User: One feature dominates this patch of the target: an exposed tryptophan on a helix, with charged residues crowded around it. What is the target, and what is being tested against it?

Advisor: The target is an ATPase from the archaeon Sulfolobus islandicus, possibly just one domain of it. The binder is an antibody Fv, a heavy-chain and a light-chain variable domain. Nothing here was measured in a laboratory: the structures and the effects on binding are all computed.

User: Here are the sequences I'm starting from.
Target: MSYYGNLRSLGYTHHRAQDEVTKIARTIILSEFSSLSEIQQVIIKALSIMKQSRWRDLKKVSEGFLRRDIKDWTFNHALKQLINERIILKENEKYSLIDPLYSIVQ
Starting binder, heavy chain then light chain: VH: EVQLVESGGGLVQPGGSLRLSCAASGFTSSSIPMHWVRQAPGKGLEWVAYIKSDIDMIYYADSVKGRFTISADTSKNTAYLQMNSLRAEDTAVYYCARNRETGSYLDYFLYYWGQGTLVTVSS VL: DIQMTQSPSSLSASVGDRVTITCRASQSISNSLAWYQQKPGKAPKLLIYSASTLQSGVPSRFSGSRSGTDFTLTISSLQPEDFATYYCQQDRSAPVTFGQGTKVEIK

Predicted structure:
């Protein structure tokens, strides 16, 4: 039985059960986010706002959050790690978050 | 105690192939971020290729794209440069090189260098 | 691709002289520049990274500086062991590129 289903059997309304599931998902995402490198974190923050972005703009916004310059190689390394971890994807030269719940980290 | 040792250089005719090896020892990580840099006789340094095999991050100089392939065997702490369709202008001493092991290694300046191996492409 | 234009191609100087070598990047590379020394028959040796940070074990007579896209290696008092060829290298992005080199000859 899912966590949502357990809450419903305990007398939670549909709305309250959905709220509790969302709180757990938020906690898991914030824990995963806190384990990422500083550069990985600012990339996720940038994409949570931009939704989709090409490389140049994503780097510029990420540098804004970081408040310092990022080498191209360092930025590409962090992007590669996030793709390998299945946190972001690249389609048609644009980067975006795979899980829209990551937008809560902003 | 940290060493990089290249091998596999020699004389080859144009159009031929060679495989270079770079054996790394004294490093604490099994991951091998490695560069190849060459120097033609009497000439300057030319970067050739890069690999970081744990994340499949690979780059080549335009002069070698499609002809050279960089690879690594982490179980042997060894990087390779497969050189195909060799040309006279590929004649050079080939060095393997990498940065230090401190921190997250995202810097691409080259602290450790091997002794070099000579590749001569001549009829 | 980022081109590095290094000058002069060669120079002669006496022991004790102040020697200056410059590199210009074709675009902004921030502080992503390294300097190397190479003696005949040897692999290059890292002197300076991040434009101005002296590598451990390198004599303090070596220094690096940046002004915009112009970078300078300075040897404050040339020593006989400083006879070598010097290269700059950008480490901003692939492909890695080097300057053409500066041969320093001791009179």
């Amino acid at each position: 039985m899912s966590y949502y289903g357990n809450l419903r059997s305990l007398g939670y309304t549909h709305h309250r059960a959905q709220d509790e599931v969302t709180k757990i998902a938020r906690t898991i995402i914030l824990s995963e986010f806190s384990s990422l490198s500083e550069i990985q974190q600012v990339i996720i923050k940038a994409l949570s706002i931009m939704k989709q972005s090409r490389w140049r703009d994503l780097k510029k916004v990420s540098e804004g959050f970081l408040r310092r310059d990022i080498k191209d190689w360092t930025f590409n390394h962090a992007l590669k790690q996030l793709i390998n971890e299945r946190i972001i994807l690249k389609e048609n030269e644009k980067y975006s978050l795979i899980d829209p719940l990551y937008s809560i980290v902003q | 105690e940290v060493q990089l040792v290249e091998s596999g250089g020699g004389l080859v005719q144009p159009g031929g192939s060679l495989r270079l090896s770079c054996a790394a020892s004294g490093f604490t990580s099994s991951s091998i971020p490695m560069h190849w840099v060459r120097q033609a006789p009497g000439k300057g340094l030319e970067w050739v290729a890069y690999i970081k095999s744990d994340i499949d991050m690979i780059y080549y100089a335009d002069s070698v794209k499609g002809r050279f392939t960089i690879s690594a065997d982490t179980s042997k702490n060894t990087a390779y440069l497969q050189m195909n369709s060799l040309r006279a202008e590929d004649t050079a001493v080939y060095y393997c090189a990498r940065n230090r092991e401190t921190g997250s290694y995202l810097d691409y300046f080259l602290y450790y260098w091997g002794q070099g191996t000579l590749v001569t492409v001549s009829s | 691709d980022i081109q590095m234009t290094q000058s002069p191609s060669s120079l002669s100087a006496s022991v004790g002289d102040r020697v200056t070598i410059t590199c210009r990047a074709s675009q902004s590379i921030s502080n992503s520049l390294a300097w190397y020394q190479q003696k005949p028959g040897k692999a290059p040796k890292l002197l300076i990274y991040s434009a101005s940070t002296l590598q451990s074990g390198v004599p303090s007579r070596f220094s690096g500086s940046r002004s915009g896209t112009d970078f300078t290696l300075t040897i404050s008092s040339l020593q006989p062991e400083d006879f070598a060829t010097y290269y700059c290298q950008q480490d901003r992005s692939a492909p890695v590129t080097f300057g053409q080199g500066t041969k320093v000859e001791i009179k």
I count residues straight along each chain as shown, not by an antibody scheme. I'll give binder residues a chain name; those without one belong to the target. So the tryptophan is Trp73. What surrounds it?

Advisor: Acidic Asp69 and Asp72, basic Lys71 and Lys59, then Thr74 and His77 further along. In the starting model, heavy-chain His35 and Tyr108 and light-chain Ala94 and Val96 all lie against Trp73. Heavy-chain Ile55 and Met57 sit near His77.

User: The first mutant combines heavy-chain Asp107→Trp/Tyr108→Trp with light-chain Arg92→Ile, all in the third CDR loops. Asp107 forms a salt bridge with Lys71, and Tyr108 lies against Trp73. Arg92 forms salt bridges with Asp69 and Asp72, despite having Lys59 nearby. Is this mutant predicted to strengthen or weaken binding?

Advisor: Predicted to weaken it, by a large margin, so the starting design remains the running best. The model gives no dependable placement for the new side chains. A likely factor is lost charge pairing, since isoleucine and tryptophan cannot replace the salt bridges, but three changes made together cannot be separated.

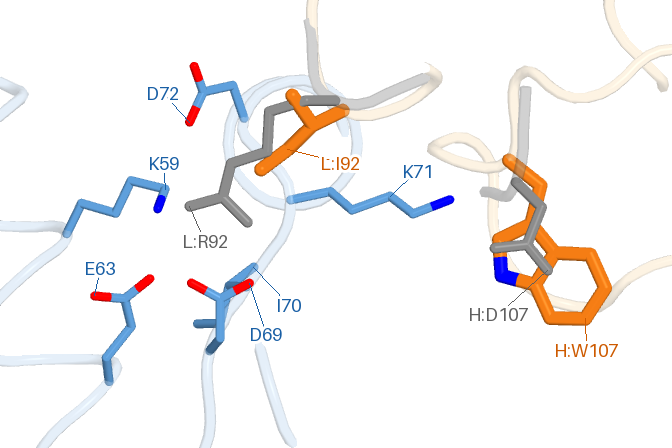
Light-chain Arg92→Ile and heavy-chain Asp107→Trp, with the old side chains in gray, the new ones in orange and target residues including Asp69, Lys71 and Asp72 in blue. Only one of the repeated predictions is pictured each time, with dashes for its possible hydrogen bonds; a bond that most other predictions lack is treated as absent in the text.

User: Next, heavy-chain Leu106→Arg alone, in CDR-H3. The leucine rests against Thr74 and His77, and its backbone hydrogen-bonds to Thr74. Does the change raise predicted binding?

Advisor: It doesn't; predicted binding drops, and the starting design stays in place. The arginine has no reliable modelled position, so its contacts can't be read. One plausible reason is that a positive charge is unwelcome with Lys71 close by.

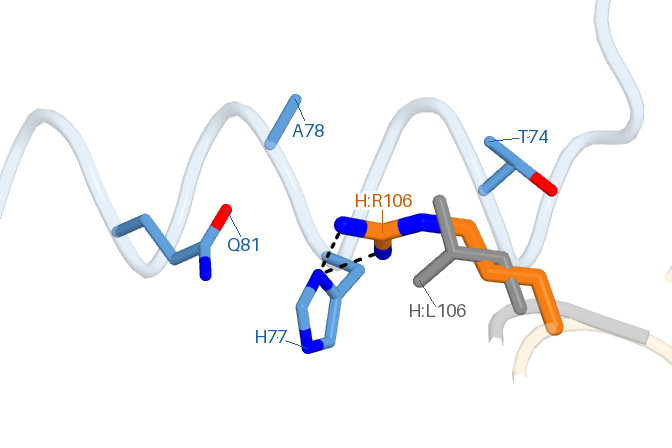
Heavy-chain Leu106→Arg, with target residues Thr74, His77, Ala78 and Gln81.

User: What about a small residue there, heavy-chain Leu106→Ser? It gives up the same leucine contacts with Thr74 and His77. What verdict would you give it?

Advisor: Neutral; predicted binding is about flat, and the running best is unchanged. The serine's backbone now hydrogen-bonds to Lys71, while the leucine's contacts with Thr74 and His77 are gone. The new bond may offset the lost nonpolar contact.

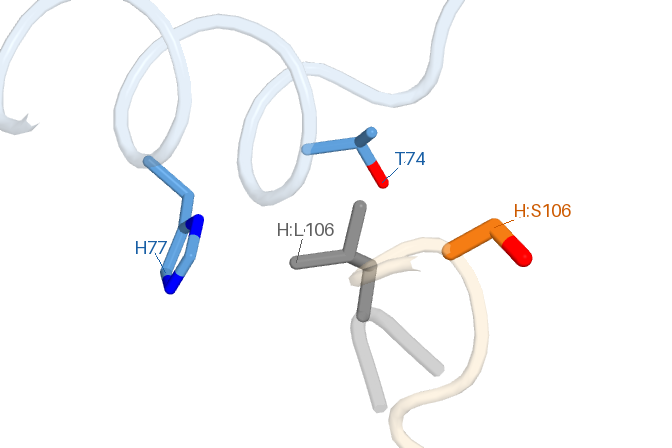
Heavy-chain Leu106→Ser, with target residues Thr74 and His77.

User: Now three changes at once: heavy-chain Asp56→Asn/Leu106→Gln and light-chain Ser32→Asp. Asp56, in CDR-H2, has only a marginal contact with Lys80. Leu106 is as before, and Ser32, in CDR-L1, just reaches Lys71. Would this mutant bind better or worse than the running best?

Advisor: Better, and by a large predicted margin. It becomes the running best, and all three changes carry forward.

The Gln106 side chain hydrogen-bonds to the backbone of Asp69 and Lys71 and to Thr74, and it also lies against Ile70, Lys71 and Thr74. Its own backbone bonds to Lys71. Light-chain Asp32 forms a salt bridge with Lys71, although Asp69, also negative, is close. Asn56 makes only slight contact, now with His77.

Nearby, heavy-chain Met57 reaches Trp73, the Tyr59 side chain bonds to Trp73's backbone, and the backbone of Ile55 bonds to His77. In exchange, heavy-chain His35 leaves Trp73, Lys52 leaves His77, and light-chain Arg92 no longer rests on Lys71. The added polar and charged pairing probably helps, but this mutant can't show which change matters most.

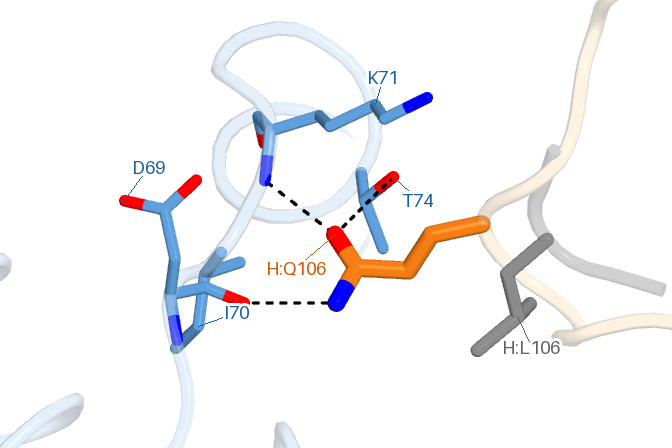
Heavy-chain Leu106→Gln, with target residues Asp69, Ile70, Lys71 and Thr74.

User: From that new running best, take heavy-chain Ile32→Val in CDR-H1. The isoleucine has no lasting contact with the target. Stronger binder, weaker binder, or no change?

Advisor: No change, as predicted. Valine makes no lasting target contact either, and it is a similar nonpolar side chain, only slightly smaller. The running best stays.

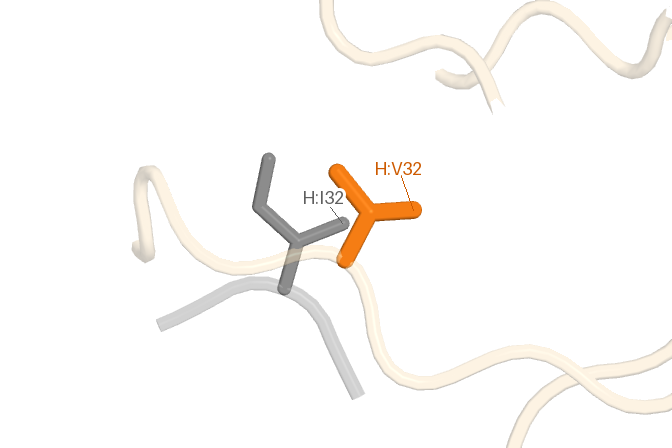
Heavy-chain Ile32→Val, at a position with no target residue close enough to draw.

User: Back to light-chain Arg92 in CDR-L3, now changed alone, to Tyr. The arginine still has its salt bridges with Asp69 and Asp72, plus a backbone-to-backbone hydrogen bond with Asp72. Good or bad for predicted binding?

Advisor: Bad, with a large predicted loss, so the arginine is kept. The tyrosine has no trustworthy placement. It is aromatic but carries no positive charge, so it can't form salt bridges with the two aspartates, which is probably much of the cost.

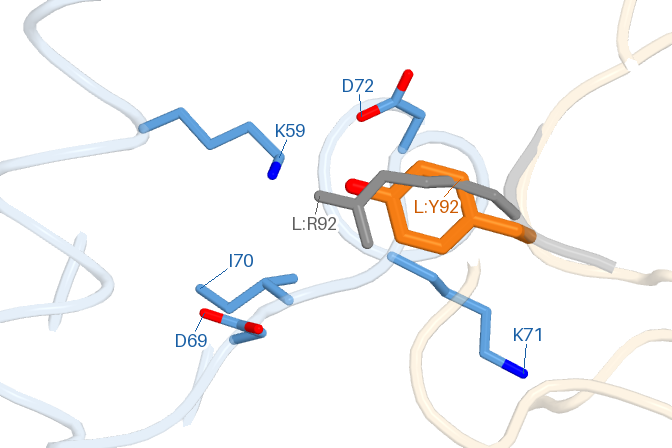
Light-chain Arg92→Tyr, with target residues Lys59, Asp69, Ile70, Lys71 and Asp72.

User: Lys59 is near that arginine too, so a negative charge might find a partner. Is light-chain Arg92→Glu, which gives up the same two salt bridges, predicted to strengthen or weaken binding?

Advisor: Predicted to weaken it, again by a lot, and the running best holds. No dependable pose shows whether glutamate meets Lys59. The likely problem is a negative charge placed where Asp69 and Asp72 had a positive partner.

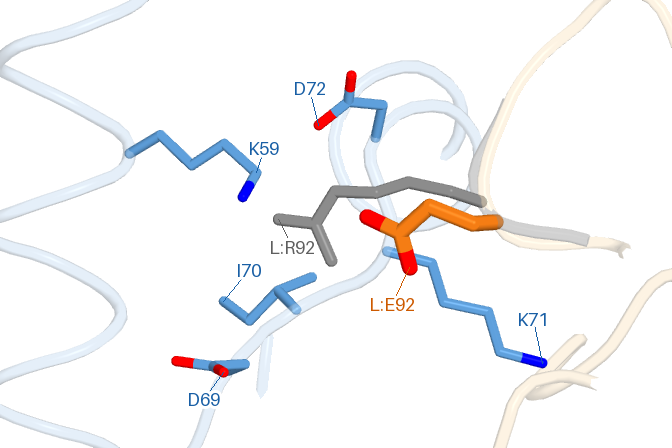
Light-chain Arg92→Glu, with target residues Lys59, Asp69, Ile70, Lys71 and Asp72.

User: Moving to heavy-chain Tyr105→Met in CDR-H3. The tyrosine hydrogen-bonds to Glu38 and lies against Glu38, Ile39 and Thr74. Does methionine raise predicted binding?

Advisor: It doesn't; it lowers it, and Tyr105 stays. The methionine keeps no lasting contact with the target. Methionine is nonpolar and has no hydroxyl group, so it can't replace the bond to Glu38, a reasonable partial explanation.

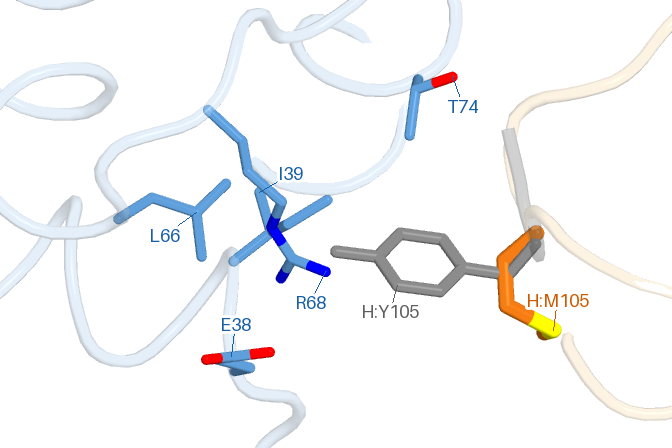
Heavy-chain Tyr105→Met, with target residues Glu38, Ile39, Leu66, Arg68 and Thr74.

User: Then heavy-chain Tyr108→Gln, also in CDR-H3. This tyrosine sits against Lys71 and Trp73 and hydrogen-bonds to Thr74. What verdict would you give the change?

Advisor: Unfavourable; predicted binding falls sharply, and the running best is unchanged. Glutamine still touches Trp73 but loses Lys71 and Thr74. Heavy-chain Asp107 gains a salt bridge with Lys71, while Tyr105 loses its hold on Glu38 and Ile39. Glutamine has no aromatic ring to set against Trp73, which may be part of the loss.

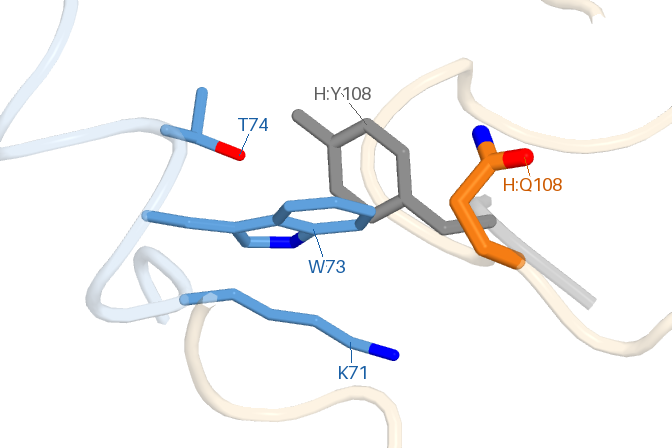
Heavy-chain Tyr108→Gln, with target residues Lys71, Trp73 and Thr74.

User: Another triple: heavy-chain Tyr108→Trp with light-chain Asp32→Met/Arg92→Gln. Tyr108 has the contacts just described, Asp32 holds Lys71 by a salt bridge, and Arg92 holds Asp69 and Asp72. Better or worse than the running best?

Advisor: Worse, by a large predicted margin, so none of the three is kept. The new side chains have no reliable positions. Methionine and glutamine are both uncharged, so the salt bridges from positions 32 and 92 can't form, a probable contributor. How much the tryptophan matters is unknown.

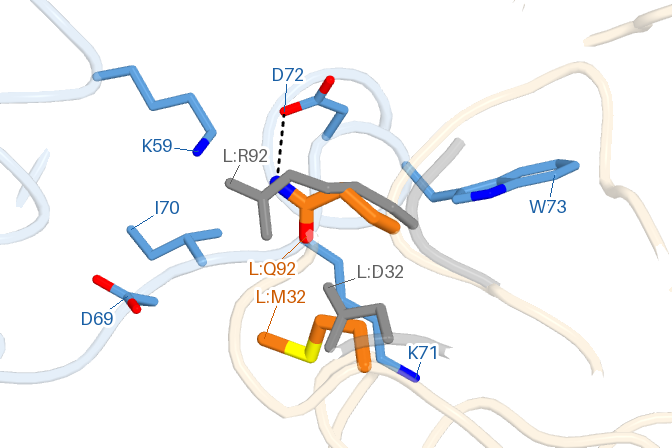
Light-chain Arg92→Gln and Asp32→Met, with target residues including Asp69, Lys71, Asp72 and Trp73.

User: In CDR-H2, consider heavy-chain Tyr59→Arg. The tyrosine lies against Trp73, and its side chain hydrogen-bonds to that residue's backbone. Stronger binder, weaker binder, or no change?

Advisor: Weaker binder, by prediction, and Tyr59 remains. The arginine makes no lasting target contact. Heavy-chain Tyr50 gains a hydrogen bond to His77, and Lys52 and Ile55 gain contacts with His77 and Lys80. However, Met57 leaves Trp73, Ile55 loses its backbone bond to His77, and Tyr105 loses its bond to Glu38. Losing an aromatic side chain beside Trp73 probably contributes.

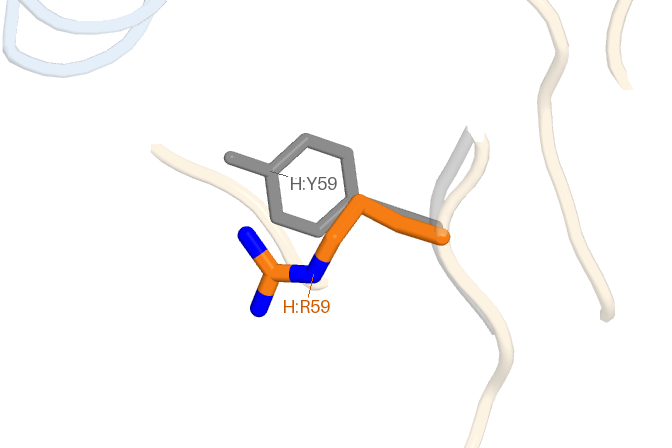
Heavy-chain Tyr59→Arg, drawn without target residues because none is close enough.

User: Heavy-chain Asn56→Ser is a small change at a residue that only grazes His77. Good or bad for predicted binding?

Advisor: Bad, and the predicted loss is large, so Asn56 stays. Serine has just a slight contact with Lys80, so direct contacts don't explain the size of the effect. The neighbours do shift: Met57 and Tyr59 lose their contacts with Trp73's side chain and backbone respectively, and the backbone of Ile55 bonds to Asn84 instead of His77. Perhaps residue 56 matters through the loop around it.

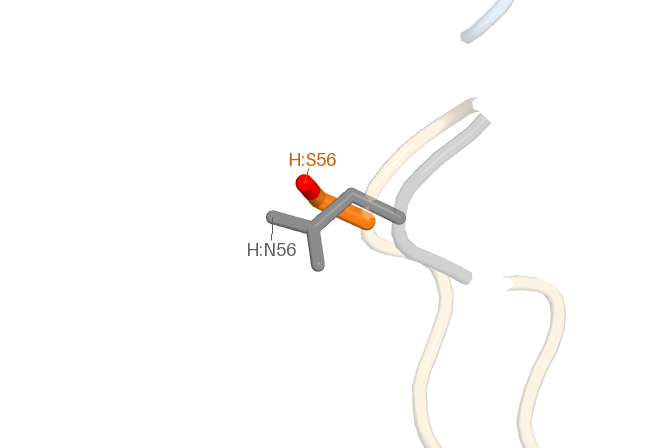
Heavy-chain Asn56→Ser, drawn without target residues because none is close enough.

User: The next mutant joins heavy-chain Ile55→Val/Phe109→Tyr to light-chain Arg92→Tyr. Ile55 rests on His77, and its backbone bonds to His77 and Gln81. Phe109 only brushes Lys71, and Arg92 keeps its aspartate salt bridges. Is binding predicted to strengthen or weaken?

Advisor: Predicted to weaken, heavily, and the running best stands. No new side chain is placed with confidence. Arg92→Tyr alone already gives a large predicted loss, so it may account for this one. The other two changes can't be judged from this mutant.

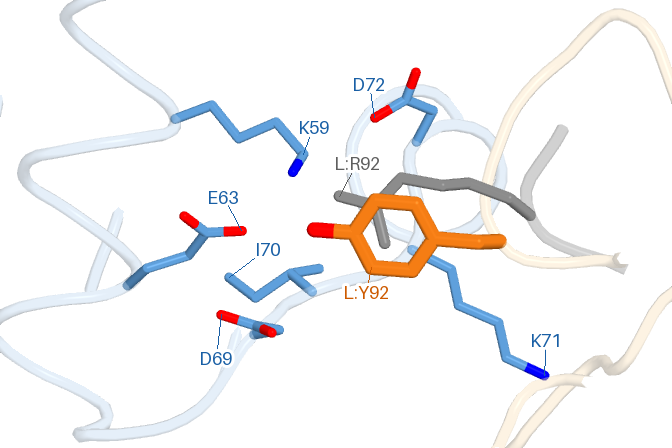
Light-chain Arg92→Tyr from the triple mutant, with target residues including Lys59, Glu63, Asp69 and Asp72.

User: And light-chain Arg92→Asp, a shorter acidic side chain in place of the one that pairs with Asp69 and Asp72? Does it raise predicted binding?

Advisor: It doesn't; it lowers it greatly, and the arginine is retained. The aspartate's placement is uncertain. As with glutamate, the likely fault is a negative charge facing acidic residues.

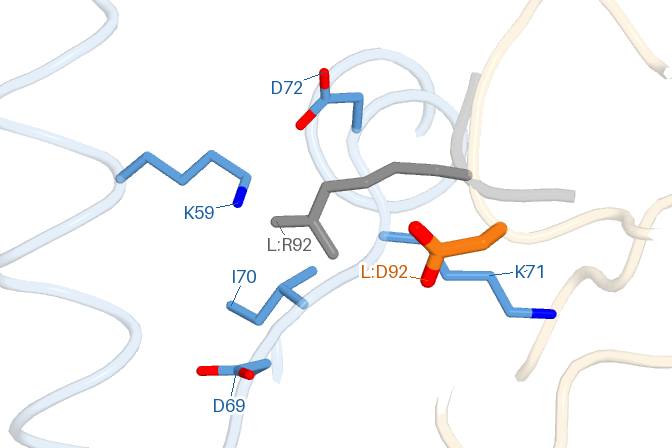
Light-chain Arg92→Asp, with target residues Lys59, Asp69, Ile70, Lys71 and Asp72.

User: Now light-chain Val96→Ala in CDR-L3. The valine rests against Trp73, and alanine would trim it. What verdict would you give?

Advisor: Favourable; predicted binding goes up, a plain gain. This mutant becomes the running best, with Ala96 added to the three earlier changes.

Alanine has only a faint contact with Trp73. Elsewhere, the heavy-chain Tyr59 side chain gains a hydrogen bond to His77's backbone, while light-chain Ser93 now rests on Asp72 but loses its hydrogen bond to it. These contacts don't clearly explain the gain. The smaller side chain may relieve crowding near Trp73.

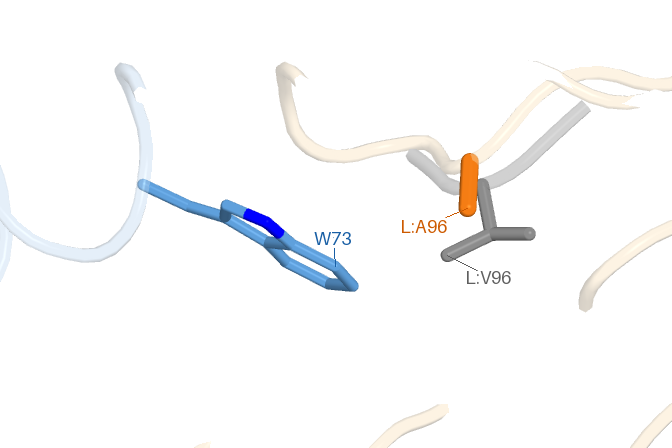
Light-chain Val96→Ala beside the target's Trp73.

User: On that background, heavy-chain Tyr105→Pro. The tyrosine now hydrogen-bonds to both Glu38 and Arg68 and still lies against Glu38, Ile39 and Thr74. Better or worse than the running best?

Advisor: Worse, by a plain predicted margin, so the tyrosine is kept. Proline has no lasting target contact, though heavy-chain Trp47 now reaches Trp73. Like methionine, proline has no hydroxyl group to bond with Glu38 or Arg68, which probably costs something.

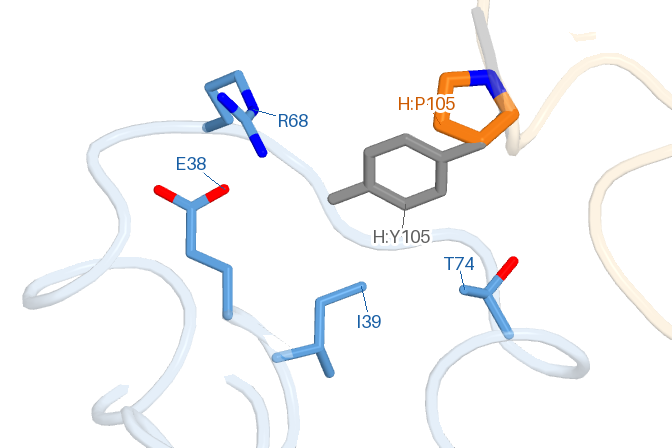
Heavy-chain Tyr105→Pro, with target residues Glu38, Ile39, Arg68 and Thr74.

User: Next, heavy-chain Ile55→Thr with light-chain Ser93→Arg/Ala94→Val. The backbone of Ile55 bonds to His77 and Gln81, Ser93 rests on Asp72, and Ala94 on Trp73. Stronger binder, weaker binder, or no change?

Advisor: Weaker binder, with a large predicted loss, and none of the three is adopted. Arg93 does gain a salt bridge with Asp72, and Val94 still meets Trp73. Thr55 touches Gln81, but the backbone bonds at that position are gone. Heavy-chain Trp47 reaches Trp73, while Met57 leaves it and Tyr59 loses its bonds to the backbone of Trp73 and His77. The lost CDR-H2 contacts may outweigh the new salt bridge, but the changes aren't separated.

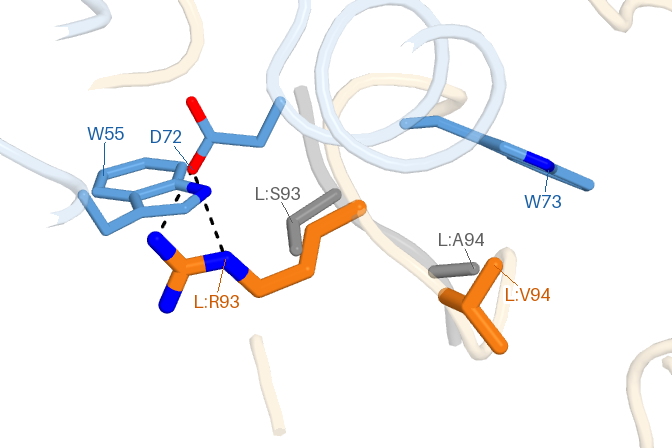
Light-chain Ser93→Arg and Ala94→Val, with target residues Trp55, Asp72 and Trp73.

User: So which design is best overall?

Advisor: The one carrying heavy-chain Asp56→Asn/Leu106→Gln and light-chain Ser32→Asp/Val96→Ala. It is predicted to bind far more strongly than the starting design; whether it really binds is unknown.
Best design, heavy chain then light chain: VH: EVQLVESGGGLVQPGGSLRLSCAASGFTSSSIPMHWVRQAPGKGLEWVAYIKSDINMIYYADSVKGRFTISADTSKNTAYLQMNSLRAEDTAVYYCARNRETGSYQDYFLYYWGQGTLVTVSS VL: DIQMTQSPSSLSASVGDRVTITCRASQSISNDLAWYQQKPGKAPKLLIYSASTLQSGVPSRFSGSRSGTDFTLTISSLQPEDFATYYCQQDRSAPATFGQGTKVEIK

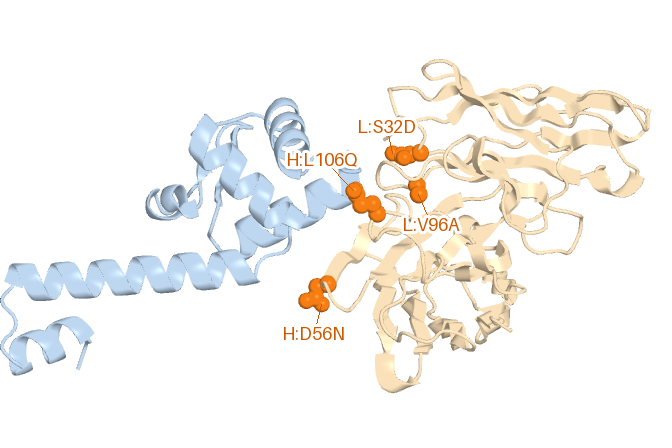
The whole final complex, with the target in pale blue, the binder in pale orange and the side chains that differ from the start as orange spheres.

User: What does this target want from a binder?

Advisor: The predictions favor matching its charges and surrounding Trp73 with well-chosen side chains.

Light-chain position 92 needs a positive charge for Asp69 and Asp72. Arginine is the only residue that holds up there: Tyr, Glu and Asp each fail alone, and Ile and Gln appear only in mutants that fail. Lys71 wants negative partners, a role light-chain Asp32 and Asp91 fill in the final model, though Asp32's own share of the gain is untested.

Tyrosine is favored at heavy-chain 59, 105 and 108. Arg59, Met105, Pro105 and Gln108 are each predicted to be worse, and Trp108 is seen only in failing combinations. At heavy-chain 106, avoid arginine. Leucine and serine are about equal, and glutamine looks best, though it was tested only alongside two other changes.

Keep Asn56 rather than Ser in the heavy chain, even though it makes little contact. Be cautious about replacing Ile55, since Val and Thr there occur only in mutants that lose binding. At light-chain 96, choose small Ala over Val: beside Trp73, more bulk isn't always better. Heavy-chain 32, away from the target, accepts Ile or Val equally.